# Side-chain replacements in a minibinder against a bacterial rhodanese-like domain-containing protein

Target, a bacterial rhodanese-like domain-containing protein: MAETISRQELQEAISAGDVIVVETLRAEHFQQGHLPGAIHIQYEAIADRAGELLPDKDAQIVTYCSNTACRNCEIAANQLAAMGYTNVRKYAEGKQDWEEAGLPLEVPAAVKEATR

Starting minibinder: GPSEEEKRRVRRYIREQMRIQLRRFFRENGLDPLYLNRVRNRANIELARVPFEEALEFYRNLEERLRRALLPQ

Predicted complex (target, then binder):
Amino acid sequence: MAETISRQELQEAISAGDVIVVETLRAEHFQQGHLPGAIHIQYEAIADRAGELLPDKDAQIVTYCSNTACRNCEIAANQLAAMGYTNVRKYAEGKQDWEEAGLPLEVPAAVKEATR
Amino acid sequence: GPSEEEKRRVRRYIREQMRIQLRRFFRENGLDPLYLNRVRNRANIELARVPFEEALEFYRNLEERLRRALLPQ
């Protein structure tokens, strides 16, 4: 039942600094490339890690995974909502849609340099 | 002292001010806005860890920490 966000709206929100983007896949997928600025929380780890990694329960949060067949982002979004997060949406088309649109992915080495 | 509700409102205000400052900082220093979210999220996590009485000082020191972390020298 999580609301969705389109690719275009998500791009705008990322560039404006208005959203926190969460990749819900396994670490190996995240390390191969993720949406710019995304943080990694596997959907199974949401209950354990969200309080630490997502301290603002009113922030705009977008969960995503591989593509429309993947349910990880829906599960993660529903769990965040149950935990009191008030502005959670999913990017249902996922990483595949982002790549097919020709948009850049971020890799951990570049991310580590930028956050030092 | 302030109520817990007032404290939450002040922290939210500080987070919004930090977001504005980060956006300006990125623009003024030619940093790629695609990575603004990561820097913002880190700052929010760090802010949540300081006592309320120190939250304003955390914000006042933000630009200096950003320069040290994100700019050459």

All structures and binding outcomes here were computed, and none was measured experimentally.

## Tyr35 to Gly and Arg38 to Trp

In the starting binder, Tyr35 lay against target Glu106, while Arg38 formed a salt bridge with that glutamate and touched target Gly37, Val111 and Thr115. Replacing them with Gly and Trp reduced predicted binding, so the starting sequence remained the working design. Gly35 made no lasting contact, and Trp38 reached only target Gly37. Lost packing and lost charge pairing probably both contributed.

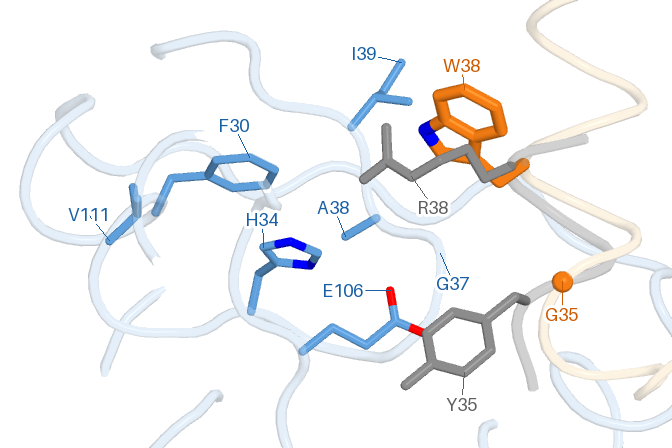
Arg38 to Trp and Tyr35 to Gly, with old side chains in gray, new ones in orange and target residues, including Gly37, Glu106 and Val111, in blue. In every panel, a dashed line is a polar contact in that particular model; the text goes by what most predictions agree on, which may be fewer bonds.

## Arg38 to Tyr and Arg40 to Phe

This candidate put aromatic rings in place of binder Arg38, the partner of target Glu106, and Arg40, which hydrogen-bonded to the backbone of target Gly17. The modelled interface deteriorated sharply, and the pair was discarded. No reliable binding pose emerged. Neither ring could supply a positive charge, which may have mattered on this acidic surface.

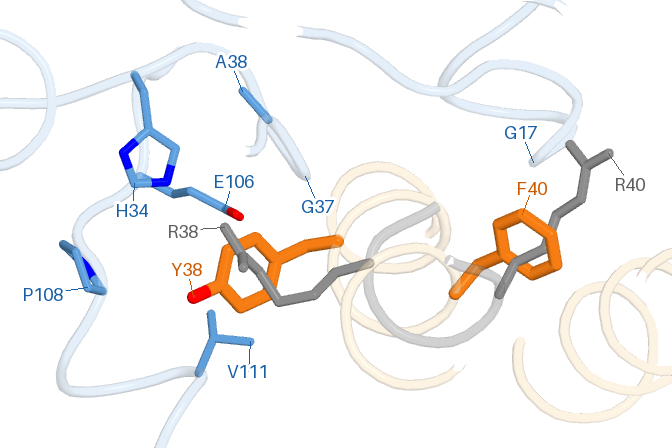
Arg38 to Tyr and Arg40 to Phe near target Gly17, Gly37 and Glu106.

## Arg15 to Pro and Arg23 to Glu

On the binder's first helix, Arg15 paired with target Asp56, and Arg23 engaged target Asp18 and the Ala16 backbone. Changing them to Pro and Glu was expected to reduce affinity greatly, and neither was kept. The binder could not be placed with confidence. Proline may have disturbed the helix, and glutamate may have repelled target Asp18.

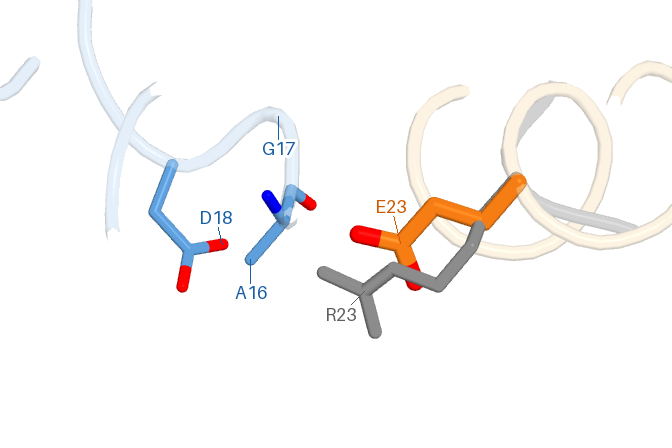
Arg23 to Glu, laid onto the earlier design's pose, beside target Ala16, Gly17 and Asp18.

## Ala48 to Asp

Binder Ala48, which rested on target Pro55, became Asp. Predicted binding was strongly reduced, so alanine stayed. The pose was too uncertain to interpret, but a carboxylate would plausibly be costly against a nonpolar proline ring with acidic target residues nearby.

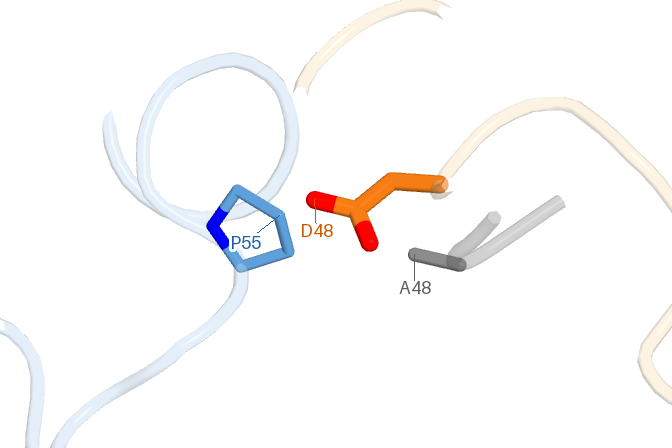
Ala48 to Asp beside target Pro55.

## Arg19 to His and Leu34 to Tyr

Here His replaced binder Arg19, a salt-bridge partner of target Asp18, and Tyr replaced Leu34, which sat against target Pro36. The candidate was dropped after a large fall in predicted binding. With no dependable pose, the lost charge and the bulkier ring both remained possible causes.

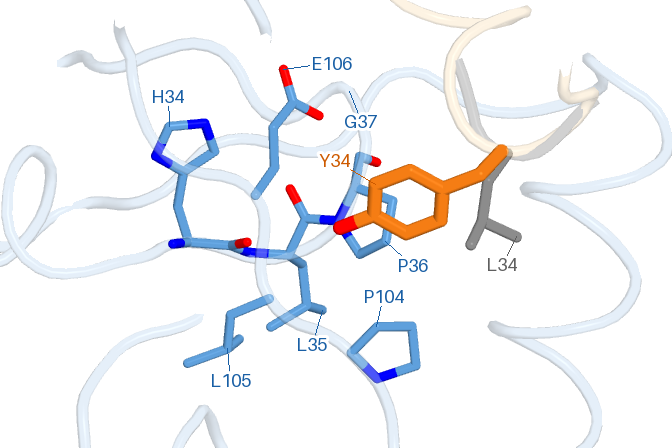
Leu34 to Tyr, laid onto the earlier design's pose, near target Pro36, Gly37 and Glu106.

## Leu36 to Ile, Arg40 to Tyr and Asn44 to Ser

Before these replacements, binder Leu36 touched target Gly17, Arg40 bonded to that glycine's backbone, and Asn44 grazed target Pro55. With Ile, Tyr and Ser in their places, the modelled interface improved, and this became the working design.

Ile36 and Ser44 kept their predecessors' contacts, whereas Tyr40 lay against target Ile20 and Asp56 and hydrogen-bonded to the aspartate. Elsewhere, binder Arg19 traded its salt bridge for a bond to the target Gly17 backbone, and binder Ala48 left target Pro55. Tyrosine's ring and hydroxyl seemed well suited to this mixed nonpolar and acidic patch, although its contribution was not isolated.

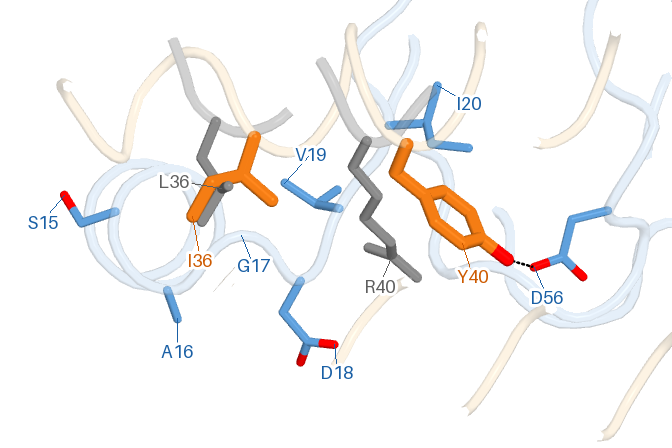
Arg40 to Tyr and Leu36 to Ile with target Gly17, Ile20 and Asp56.

## Ile45 to Leu

Binder Ile45, nestled against target Leu53 and Pro55, was exchanged for its isomer Leu. This was expected to reduce affinity substantially, and Ile was retained. Leucine reached the same two residues, though binder Tyr35, Asn37 and Tyr40 each lost a contact. Different branching may have shifted the helix, but the local contacts did not explain so large an effect.

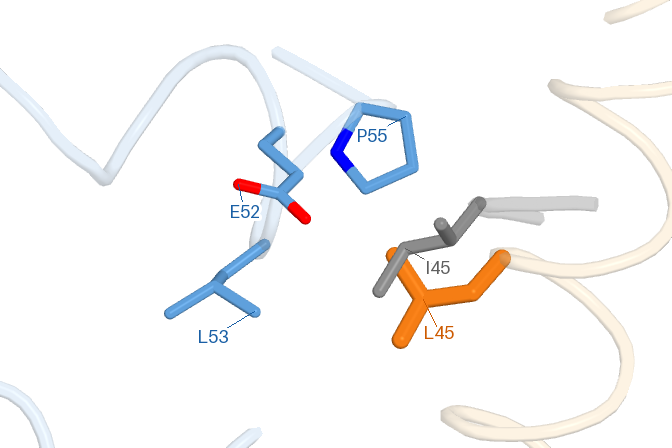
Ile45 to Leu beside target Glu52, Leu53 and Pro55.

## Asp32 to Pro and Leu34 to His

Pro replaced Asp32, a binder loop residue with no stable target contact, and His replaced Leu34, which touched target Ile14 and Pro36. Predicted binding was improved, and both replacements entered the working design.

His34 kept the same partners, and Pro32 stayed off the target. Binder Pro33 now met target Ser15, and binder Tyr35 left target Pro36 and reached Val111 and Thr115, while binder Arg15 and Arg19 each lost a polar contact. Proline may have stiffened the entry to the second helix or helped by removing a negative charge, but its effect could not be separated from histidine's.

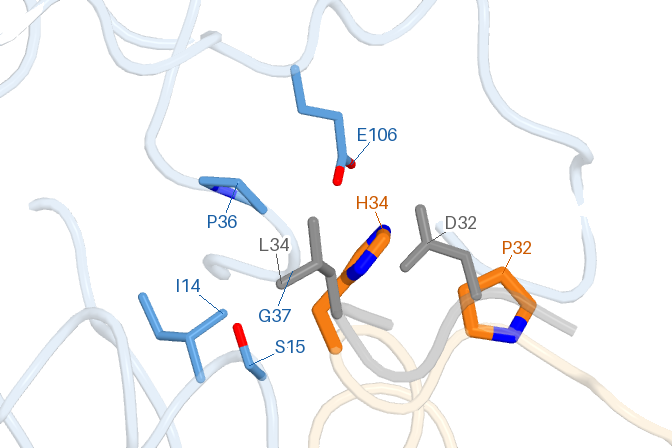
Leu34 to His and Asp32 to Pro with target Ile14, Ser15 and Pro36.

## Ile45 to Phe

This candidate swapped binder Ile45, still against target Leu53 and Pro55, for Phe. The modelled interface deteriorated severely, leaving the working design as it was. No trustworthy pose was found. Together with the leucine result, this suggested that the site favored a particular shape as well as hydrophobicity.

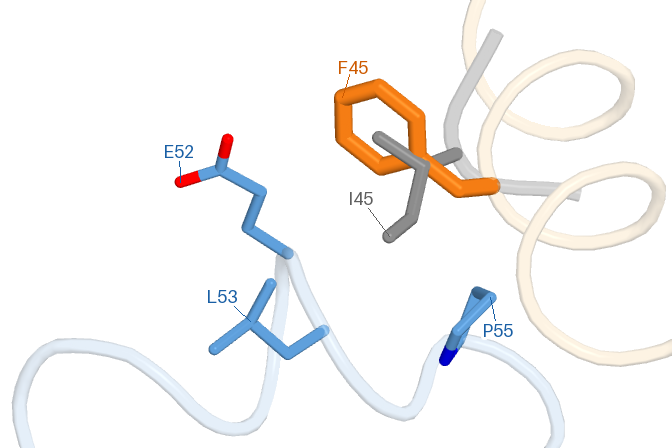
Ile45 to Phe beside target Glu52, Leu53 and Pro55.

## Arg23 to Met and Tyr35 to Leu

Binder Arg23 paired with target Asp18 and bonded to the Ala16 and Gly17 backbone, while binder Tyr35 covered target Glu106, Val111 and Thr115. Substituting Met and Leu reduced predicted binding, and neither was carried forward. Both new side chains only skimmed the target, and binder Pro33 lost target Ser15. Methionine's lack of charge and leucine's shorter reach were plausible causes.

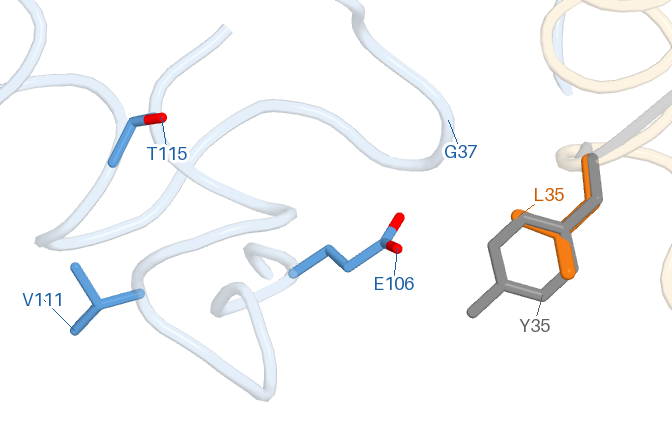
Tyr35 to Leu near target Gly37, Glu106, Val111 and Thr115.

## Asn37 to Tyr

Tyr replaced binder Asn37, which hydrogen-bonded to the target backbone at Gly17 and Val19 and touched Val19 and Ile20. The replacement was expected to reduce affinity and was set aside. The ring spread across target Gly17 through Ile20 without those hydrogen bonds. Binder His34 and Tyr35 gained bonds to target Glu106, but binder Arg38 lost its salt bridge there, suggesting that the added bulk changed how the helix sat.

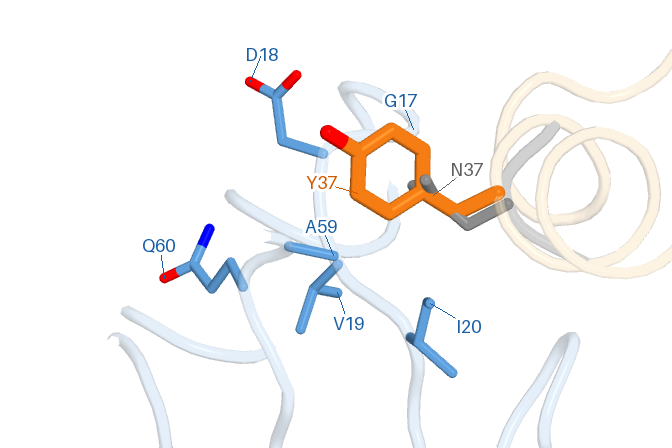
Asn37 to Tyr with target Gly17, Asp18, Val19 and Ile20.

## Arg38 to His, Asn41 to Leu and Ile45 to Phe

Binder Arg38 by now engaged target Gly37, Ala38, Ile39, Glu106, Thr115 and Arg116. Binder Asn41 touched target Ile20 and bonded to the Leu53 backbone, and binder Ile45 met target Leu53 and Pro55. Changing them to His, Leu and Phe greatly reduced predicted binding, and the candidate was rejected. Its pose was unresolved. Phe45 had been very damaging alone, so little could be inferred about the other two.

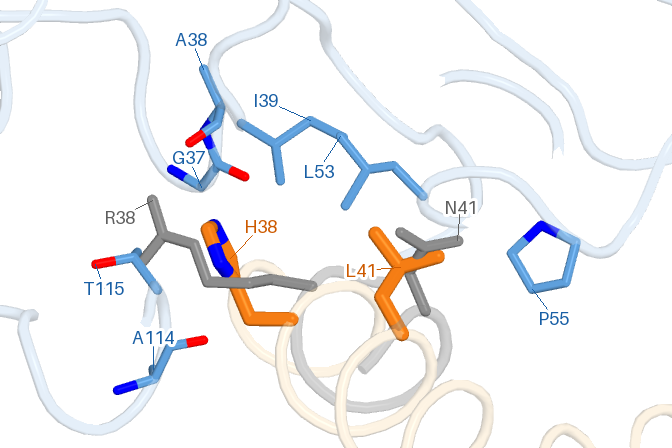
Arg38 to His and Asn41 to Leu near target Ala38, Ile39, Leu53 and Thr115.

## Asn37 to Gly

This replacement removed the side chain of binder Asn37, the residue bonded to the target backbone at Gly17 and Val19. It was expected to enhance affinity and joined the working design.

Binder Gly37 only brushed target Val19 and Ile20. However, binder Arg15 regained its salt bridge to target Asp56 and binder Tyr40 settled against target Ile20, although binder Arg23, His34 and Ser44 each lost a contact. Given the tyrosine result, less bulk here may have let the helix sit more comfortably, outweighing the lost hydrogen bonds and glycine's usual cost in a helix.

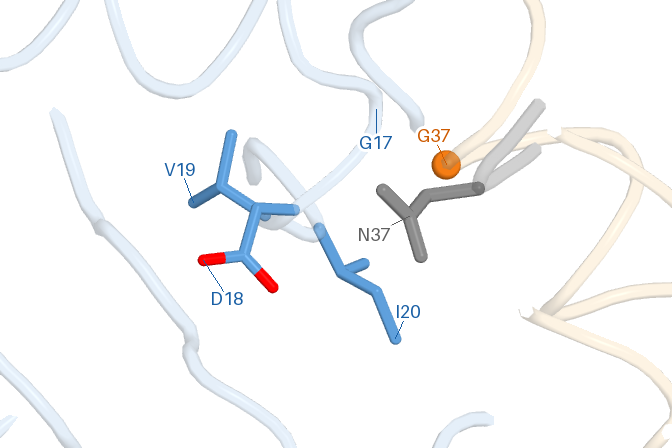
Asn37 to Gly with target Gly17, Asp18, Val19 and Ile20.

## Arg15 to Tyr and Arg49 to Val

Binder Arg15 and Arg49, salt-bridged to target Asp56 and Glu52 respectively, became Tyr and Val. Predicted binding was essentially unchanged, and the working design kept both arginines. Tyr15 still leaned on target Asp56, while Val49 had no persistent partner. The two bridges may have been worth little, or were offset by new packing from binder Arg23 and Ala48.

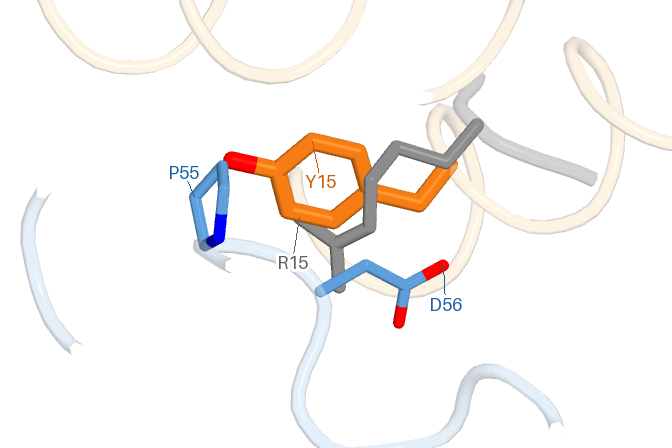
Arg15 to Tyr beside target Pro55 and Asp56.

## Arg38 to Ile, Asn41 to Met and Ser44 to His

Binder Arg38 held polar contacts with target His34, Glu106 and the backbone of Ala38 and Thr115. Binder Asn41 bonded to the target Leu53 backbone, and binder Ser44 scarcely reached target Pro55. With Ile, Met and His, the modelled interface deteriorated greatly, and none was adopted.

Ile38 touched only target Gly37, Met41 met target Ile39 and Leu53, and His44 rested on target Pro55. Binder Arg12 and Leu70 also lost contacts. The new packing, even with bonds from binder His34 and Tyr35 to target Glu106, apparently could not replace the original polar network.

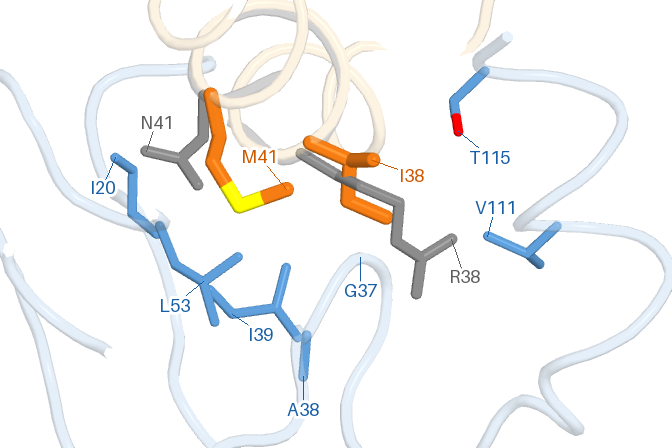
Arg38 to Ile and Asn41 to Met near target Gly37, Ile39, Leu53 and Thr115.

## Ser44 to Leu, Ile45 to His and Arg49 to Thr

These replacements affected binder Ser44 at the edge of target Pro55, Ile45 on target Leu53 and Pro55, and Arg49 opposite target Glu52. Predicted binding fell steeply, so the working design stood. Leu44 reached target Pro55 and Asp56, but His45 made only glancing contact, Thr49 had no steady partner, and binder Tyr40 left target Ile20. Losing isoleucine's fit was a likely contributor, given the single replacements at that position.

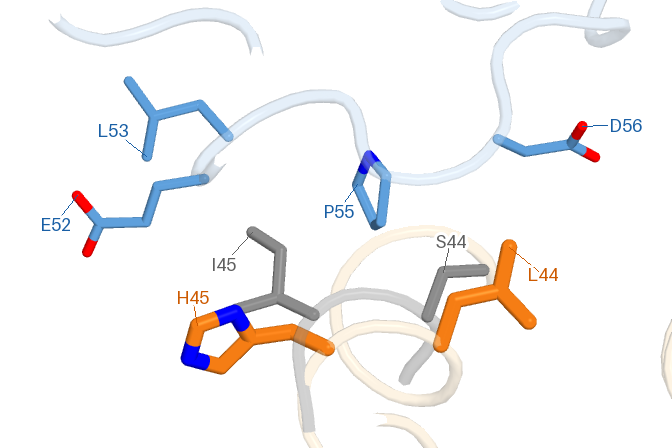
Ile45 to His and Ser44 to Leu with target Glu52, Leu53, Pro55 and Asp56.

## The resulting design and what the predictions favored

The best design emerged from the Asn37 to Gly candidate and also carried Asp32 to Pro, Leu34 to His, Leu36 to Ile, Arg40 to Tyr and Asn44 to Ser. Its predicted binding was greatly improved over the start, and its interface was confidently modelled.

Final sequence: GPSEEEKRRVRRYIREQMRIQLRRFFRENGLPPHYIGRVYNRASIELARVPFEEALEFYRNLEERLRRALLPQ

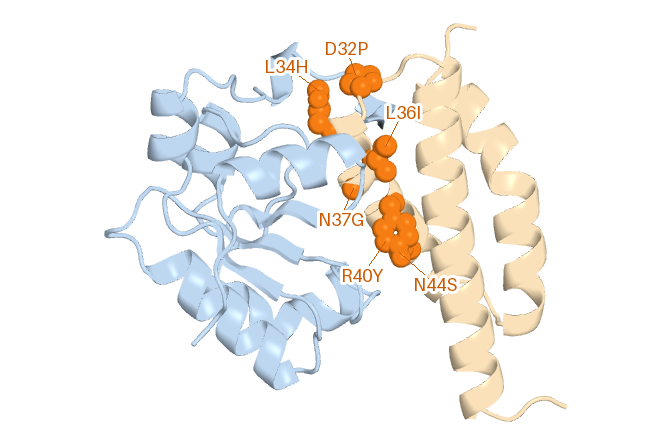
The whole final complex, with the target in pale blue, the binder in pale orange and side chains that differ from the start as orange spheres.

The predictions favored an interface carried mainly by the binder's second helix. The clearest preferences, from single replacements, were isoleucine at 45 against target Leu53 and Pro55, and minimal bulk at 37 facing target Val19 and Ile20.

Grouped replacements gave less direct support for side chains that combined packing with polar chemistry: Arg38 for target Glu106 and nearby backbone, Tyr40 for target Ile20 and Asp56, and Asn41 for the target Leu53 backbone. They also favored Tyr35's broad ring against target Val111 and Thr115. Flanking arginines complemented the target's acidic residues, although binder Arg15 and Arg49 could be exchanged together without an evident predicted cost.

On the binder, the predictions argued against Leu or Phe at 45, Tyr at 37 and Asp at 48. More tentatively, they discouraged giving up Arg38, shrinking Tyr35, or placing Pro at 15 and Glu at 23 in the first helix.